Ranking nanobody variants against Peptidase E

The target is bacterial Peptidase E: MDRQIIAIGGGGFGRHPGTGIIEKYILQQSDKEKPNICFIPTATGDSDSYIVSYYTTLNKLNCKPTHLDFFKRTTDLEKLIKEQDVIFVGGGNTKSMLSVWKEWGLDTILKKAYMEGTIMSGVSAGAICWFEKGVTDSWVDKLNVMECLNFTRGNCCPHYDEEAERKPSLLKFINENLLSDCYAIDGGCAVHIKNDELYKAISFKNGKNTYLVRKENGKVNEVPLPRINIS

The starting binder is a nanobody, numbered sequentially like the target: QWQLVESGGGLVQAGGSLRLSCTASGFTKPIKAMGWYRQTAGNEREWVALIFDSGRRIYADSVKGRFTISRDNAKNTVYLQMNSLKPEDTAVYYCTAIATIRPGGHKLYWGQGTPVTVSS

Folding the sequences together gives this model.
């Protein structure tokens, strides 16, 4: 069973409901004709409007959408996750989300599903959470480096072109050795990791890229990854 | 077996009003939200309004100020009061419910739809 992560720099149903192009790509990676997909909106505290946007977009696509609610009664998480072909994690506060997941053991349940071939995906917080470390603004009024779940090797910085401080902060973090090699993902782009390796860099929006940012010979370099355009 | 049964659709002149209702029955597990989606001719289904078990109401921008969703919990019924109707409100209106499939997990359910025509 292939282990797959699709990490999105920005966009999708939470920002652009009704298009479904990013979500369609994710669903097409399943070998099921009509995949079971579960939305996990923990990073926004299970925002009602985000849940509405999810169903609005996903019910137009060939899938069976559900969502996970944490801030009500929480039971049998393992049974729910075990039934899914695809997990989609929403954006929001990464630190708050991971704290809730660890308290309820959802992180361990998701790791088991990932190892068994369930496709992991997400945007922003839901993009970085799968890596060793991510760039986040989850606390204080600035960007920080945060340890994440380490389902796959490498590091992730979403929203790379969408927030003025993302690029300077990432370059600084790498220069200071707070991060090693990092996927810097523009809004409207994704990295698709398969079996711990970059499988594809995808652009869903003209002129947008994903970069590998790394320190070589004492200098920080930003190199655009070869991309596939889907529109 | 569960059912979502819509009523109240029909033909109305622009500027007029209609009130849709939807009754949920046969759900053995809690309903988190009920409301309405619609499908205009040549387009995909779009969200209109939902009311959550918390009492929170969420509206699409295109209907804010004109449509009001309300709920009668005793009857498991939601109502959509549609005022100041425009020709672009012409659609099939689908009752929907977000309901529990297992504790913590939810799914969206669909009614059969009720047509609304707004003539100019």
């Amino acid at each position: 069973m292939d282990r797959q992560i699709i990490a999105i720099g920005g966009g999708g149903f939470g920002r652009h409901p009704g298009t479904g192009i990013i979500e369609k790509y994710i669903l097409q990676q399943s070998d099921k004709e009509k995949p079971n997909i579960c939305f996990i909106p923990t990073a926004t505290g299970d925002s009602d409007s985000y849940i509405v946007s999810y169903y609005t977009t996903l019910n137009k696509l060939n899938c069976k959408p559900t969502h996970l609610d944490f801030f009500k009664r929480t039971t049998d998480l393992e049974k729910l996750i075990k039934e899914q072909d695809v997990i989609f994690v929403g954006g929001g506060n990464t630190k708050s989300m991971l704290s809730v997941w660890k308290e309820w053991g959802l992180d361990t349940i998701l790791k088991k599903a990932y190892m068994e071939g369930t496709i992991m995906s997400g945007v922003s917080a839901g993009a970085i959470c799968w890596f060793e470390k991510g760039v986040t603004d989850s606390w204080v009024d600035k960007l920080n480096v945060m340890e994440c779940l380490n389902f796959t090797r490498g590091n992730c910085c979403p929203h790379y072109d969408e927030e003025a401080e993302r690029k300077p902060s990432l370059l600084k973090f790498i220069n200071e050795n707070l991060l090693s090699d990092c996927y810097a993902i523009d809004g409207g782009c994704a990295v698709h990791i398969k079996n711990d390796e970059l499988y594809k860099a995808i652009s869903f929006k003209n002129g947008k890229n994903t970069y590998l940012v790394r320190k070589e010979n004492g200098k920080v370099n930003e190199v655009p990854l070869p991309r596939i355009n889907i529109s | 077996q569960w059912q979502l049964v819509e009523s109240g659709g029909g033909l109305v002149q622009a500027g007029g009003s209609l009130r849709l209702s939807c009754t949920a029955s046969g759900f053995t597990k809690p309903i988190k939200a009920m409301g309405w989606y619609r499908q205009t001719a040549g387009n995909e289904r779009e969200w209109v309004a939902l009311i959550f078990d918390s009492g929170r109401r969420i509206y699409a921008d295109s209907v804010k100020g004109r449509f009001t969703i309300s709920r009668d919990n005793a009857k498991n019924t939601v109502y959509l009061q549609m005022n100041s109707l425009k020709p672009e409100d012409t659609a099939v209106y689908y009752c929907t419910a977000i309901a529990t499939i297992r504790p913590g997990g939810h799914k969206l359910y669909w009614g059969q739809g009720t047509p609304v025509t707004v003539s100019s």

All structures and binding outcomes here are computed predictions, not measurements.

If the binder's G were changed to L at position 105, in CDR3, would binding suffer?

Prediction: No, it would improve greatly. The glycine only grazes the target's H67 and L80, whereas leucine packs against its T66 and L80. The hydrophobic side chain probably fills a space that glycine leaves empty. This variant becomes the baseline, the design on which further mutations are made and against which they are judged.

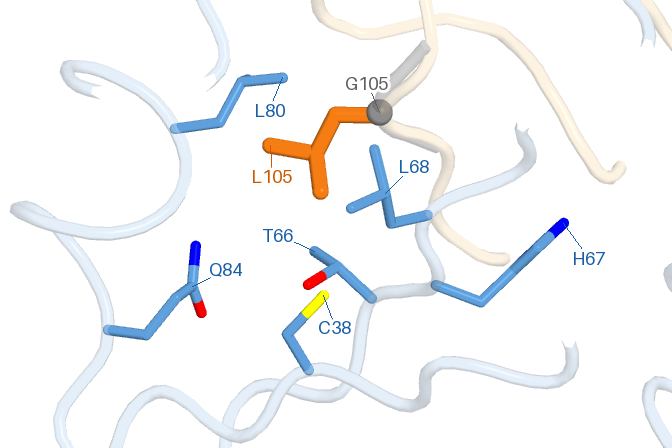
G to L at binder position 105, with the old residue gray, the new one orange, and target residues including T66, H67 and L80 blue. Here and below, any dashes link polar atoms that lie close in one sampled model; the text counts only contacts that most of the models share.

True or false: F to Y at position 52, in CDR2, would boost the binder's affinity.

Prediction: False; affinity goes down. Phenylalanine rests against the target's helical residues D48 and V52, but tyrosine keeps only D48. The binder's L50 also loses target V52, and its I98 loses target Y55. The added hydroxyl may suit this nonpolar contact poorly and shift the surrounding packing. The baseline keeps F52.

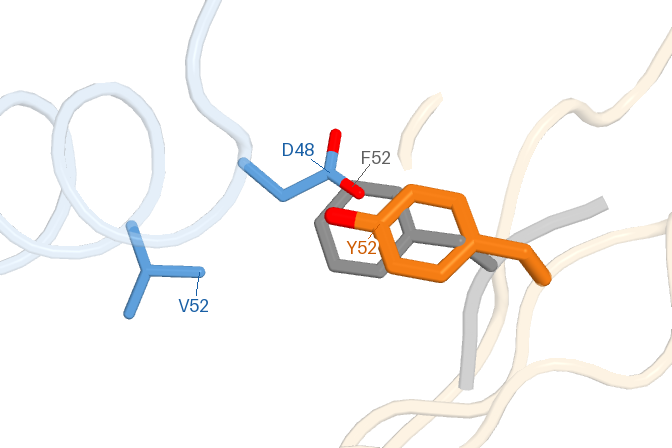
F to Y at binder position 52, beside target D48 and V52.

Does F to H at position 52 help or hurt?

Prediction: It hurts badly. Histidine still packs against target D48 and adds a hydrogen bond to it, but gives up V52. The binder's framework residue Y37 also loses its hydrogen bond to target T56. A new polar contact apparently cannot make up for these losses, and F52 stays.

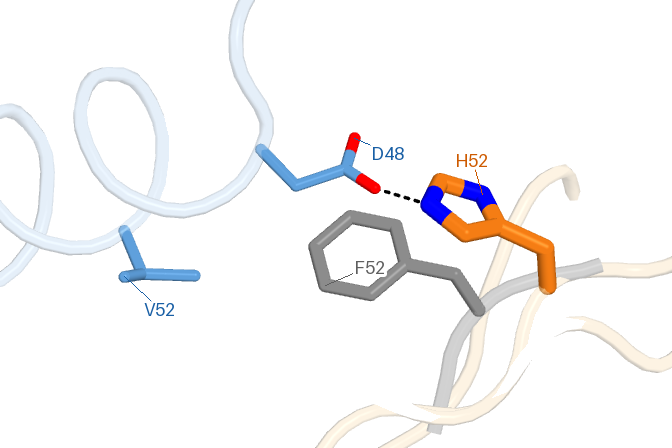
F to H at binder position 52, beside target D48 and V52.

Would a variant with P to G at position 103, in CDR3, bind more weakly than the baseline, or more strongly?

Prediction: More strongly, most likely. Proline lightly brushes target R73, T74, T75 and L80, and glycine brushes all but L80. The binder's G104 also loses a backbone hydrogen bond to target R73, so the contacts do not explain the gain. Glycine may let the loop adopt a shape that rigid proline resists. G103 joins L105 in the baseline.

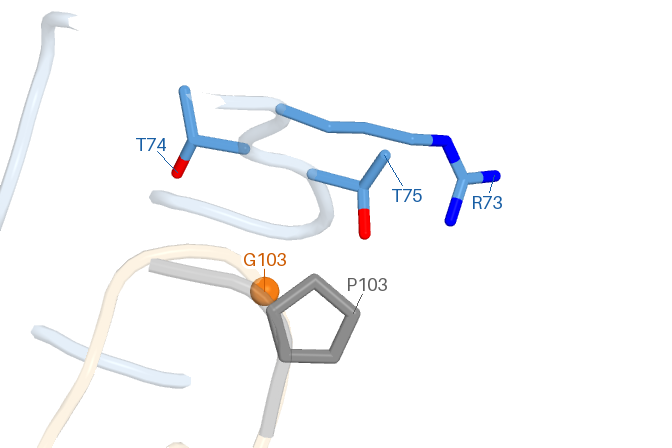
P to G at binder position 103, near target R73, T74 and T75.

If K were changed to R at position 107, in CDR3, would binding suffer?

Prediction: No, it would hold steady. Both side chains are long and positive, and both only skim the target's Y55, P65 and T66, so little changes at the interface. The baseline keeps K107.

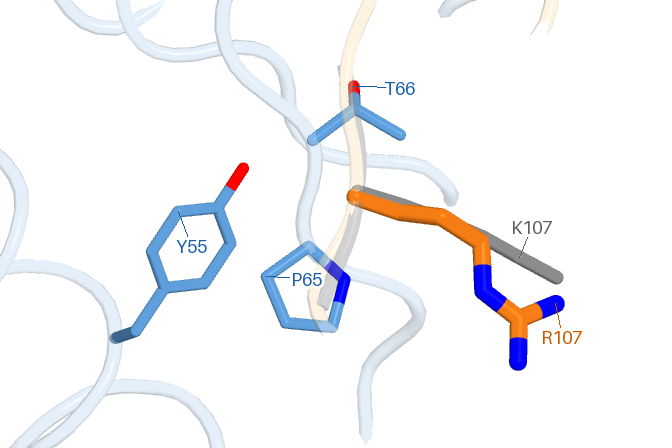
K to R at binder position 107, near target Y55, P65 and T66.

True or false: G to F at position 104, in CDR3, would boost affinity.

Prediction: False; affinity falls sharply. Phenylalanine preserves glycine's backbone hydrogen bond with target D69 and adds packing against L68, D69, F70, R73, T74 and L77. The binder's H106 also gains contact with target K72. More contact need not mean a better fit: the bulky ring may crowd this target loop or bury polar groups without offering them partners. G104 stays.

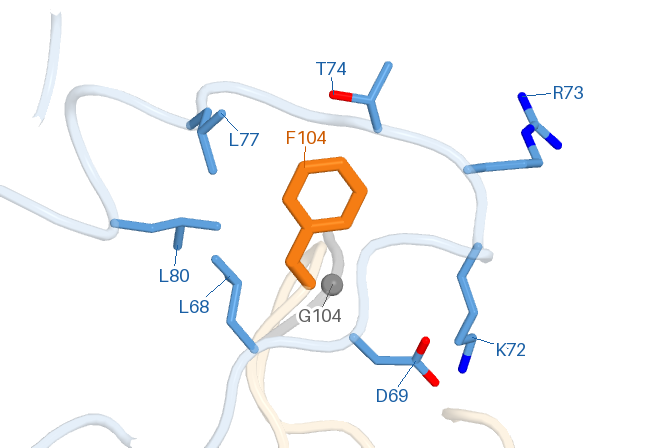
G to F at binder position 104, among target residues including L68, D69, R73, T74 and L77.

Does I to L at position 58, in CDR2, help or hurt?

Prediction: It helps. Both residues pack against the target's D48 and S49, so the contacts offer no clear reason. Leucine branches farther from the backbone than isoleucine and may sit more comfortably against the helix. L58 is carried forward with G103 and L105.

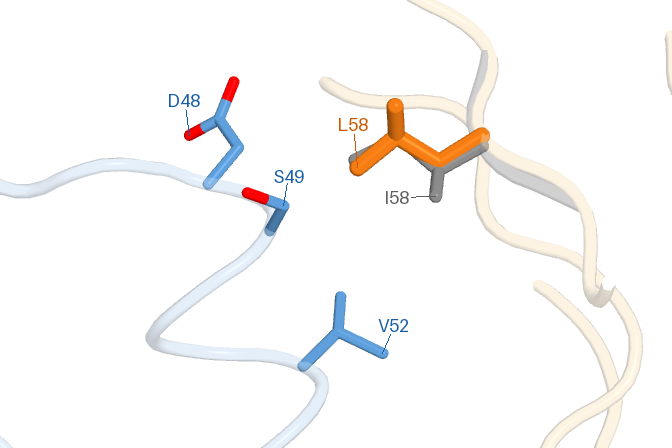
I to L at binder position 58, near target D48, S49 and V52.

Would a variant with K to S at position 32, in CDR1, bind more weakly than the baseline, or more strongly?

Prediction: Probably neither; they are roughly equal. Lysine forms a salt bridge with target D69, while serine loses it and makes only glancing contact with target K72. The bridge seems to contribute little overall, perhaps because water solvates the separated charges about as well. The baseline keeps K32.

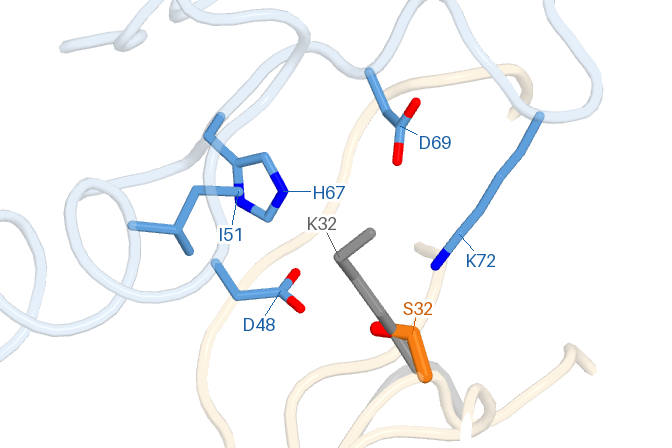
K to S at binder position 32, with target residues including D69 and K72.

If G were changed to N at position 104, would binding suffer?

Prediction: No, it would hold steady. The backbone hydrogen bond with target D69 survives. Asparagine adds hydrogen bonds to the target's backbone at D69, R73 and T75 and to the T75 side chain, and it packs against T74 and L77. The binder's H106 also gains a hydrogen bond to D69. These bonds may just repay the cost of fitting a side chain here and stripping away its water. G104 stays.

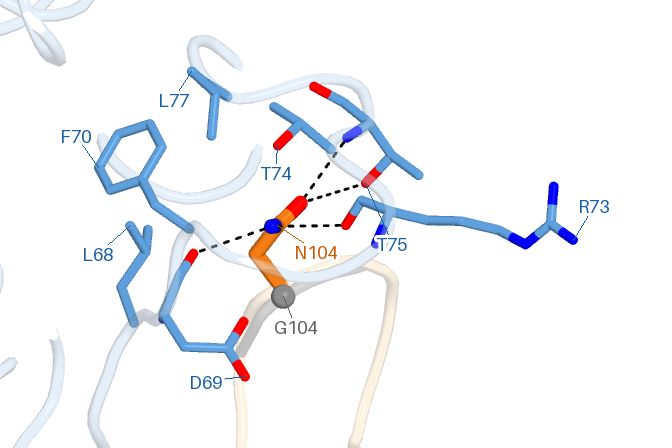
G to N at binder position 104, among target residues including D69, R73, T74, T75 and L77.

True or false: G to M at position 104 would boost affinity.

Prediction: False; affinity goes down. Methionine retains the backbone hydrogen bond with target D69 and lies against D69, F70, T74 and L77. Like phenylalanine, it adds bulk without asparagine's hydrogen bonds, though its flexibility may explain why it costs less than the ring. The baseline again keeps glycine.

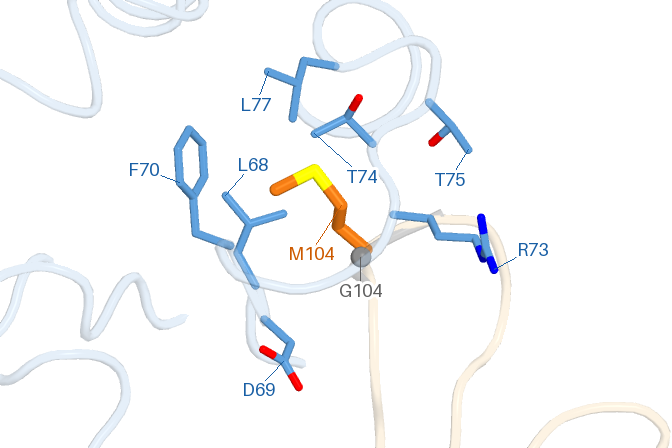
G to M at binder position 104, among target residues including D69, F70, T74 and L77.

Does K to N at position 32 help or hurt?

Prediction: Neither. Asparagine trades the salt bridge with target D69 for packing against target K72. Together with the serine variant, this suggests that the position does not need a positive charge. The mutation is not carried forward.

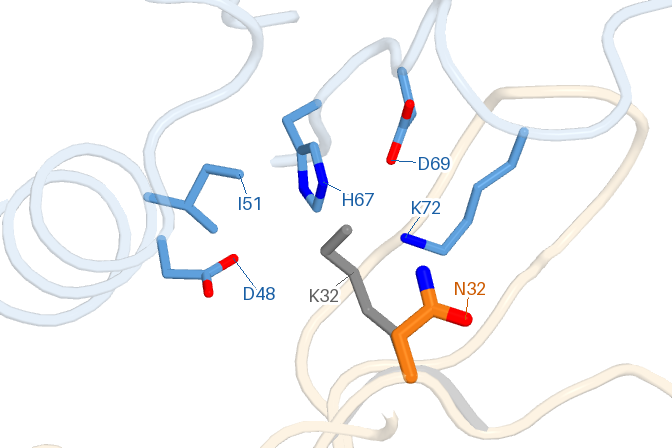
K to N at binder position 32, with target residues including D69 and K72.

Would a variant with K to Q at position 107 bind more weakly than the baseline, or more strongly?

Prediction: Probably neither; they come out about even. Glutamine removes the charge but has the same faint contact with target Y55, P65 and T66. Since lysine, arginine and glutamine fare alike, this side chain appears peripheral. K107 stays.

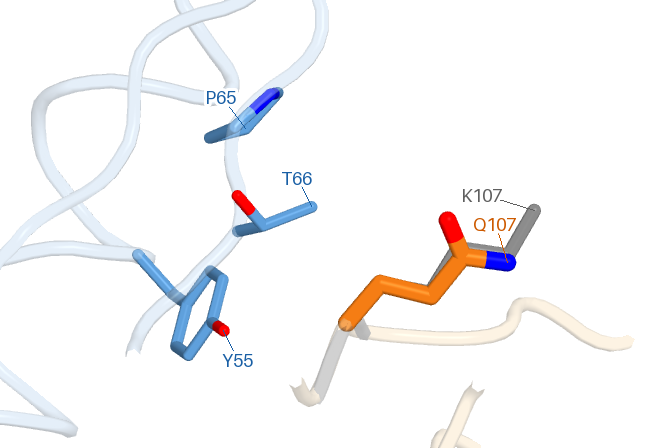
K to Q at binder position 107, near target Y55, P65 and T66.

If L were changed to D at position 105, would binding suffer?

Prediction: Yes, severely. Aspartate still meets target L80 but loses leucine's packing against T66, and the binder's R102 no longer rests on L80. Placing a carboxylate against a largely nonpolar patch probably costs it favorable contact with water. The baseline keeps L105.

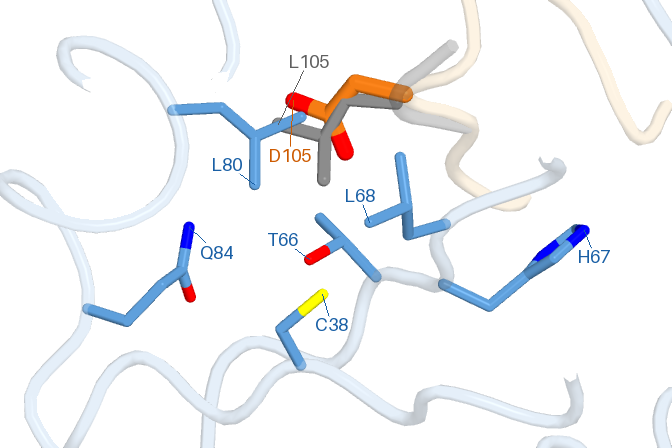
L to D at binder position 105, with target residues including T66, L68 and L80.

True or false: F to Y at position 52 would boost affinity now that the baseline includes L58 and G103.

Prediction: False; affinity drops again. Tyrosine keeps target D48 and loses V52. As before, the binder's L50 loses target V52 and its I98 loses target Y55, and now its L58 loses target S49 too. The preference for phenylalanine holds in both backgrounds, so F52 stays.

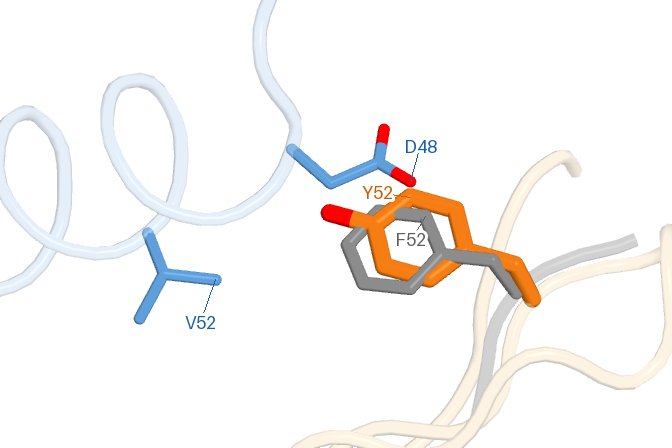
F to Y at binder position 52, beside target D48 and V52.

Does R to E at position 56, in CDR2, help or hurt?

Prediction: Neither. Arginine forms a salt bridge with target D48, whereas glutamate puts a like charge beside it. However, the binder's K32 gains its own salt bridge with D48, which may offset the reversal. The baseline keeps R56.

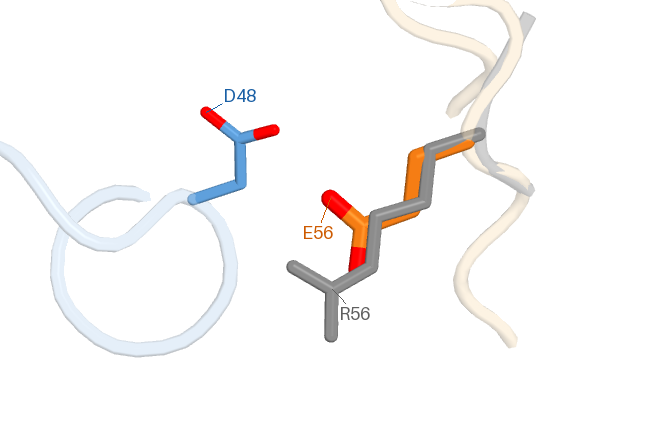
R to E at binder position 56, beside target D48.

The best design overall carries I to L at position 58, P to G at position 103 and G to L at position 105. It is predicted to bind far better than the start, and its interface is modelled with confidence.

Its sequence is: QWQLVESGGGLVQAGGSLRLSCTASGFTKPIKAMGWYRQTAGNEREWVALIFDSGRRLYADSVKGRFTISRDNAKNTVYLQMNSLKPEDTAVYYCTAIATIRGGLHKLYWGQGTPVTVSS

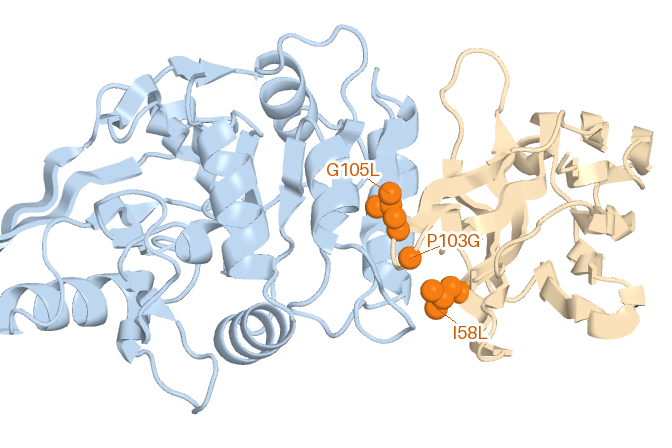
The final complex, with the target pale blue, the binder pale orange, and the side chains that differ from the start as orange spheres.

Against this target, the predictions favor well-fitted hydrophobic side chains at two sites. Binder position 105 wants leucine against target T66 and L80, and position 52 wants phenylalanine against target D48 and V52, with leucine preferred to isoleucine nearby at 58. They also favor glycine over proline at 103, and glycine or asparagine at 104, in a stretch of CDR3 where positions 104 and 106 form backbone hydrogen bonds with target D69 and H67.

Other modelled contacts are untested by mutation. The binder's Y37, W47, L50, I98, L108 and W110 cover the target helix from V52 to N59, while its D53 and R102 form salt bridges with target K72 and E83.

Charge at binder positions 32, 56 and 107 appears to matter little when changed singly. The predictions argue against glycine or aspartate at 105, the polar rings of tyrosine and histidine at 52, and bulky nonpolar side chains at 104, even when they add contacts.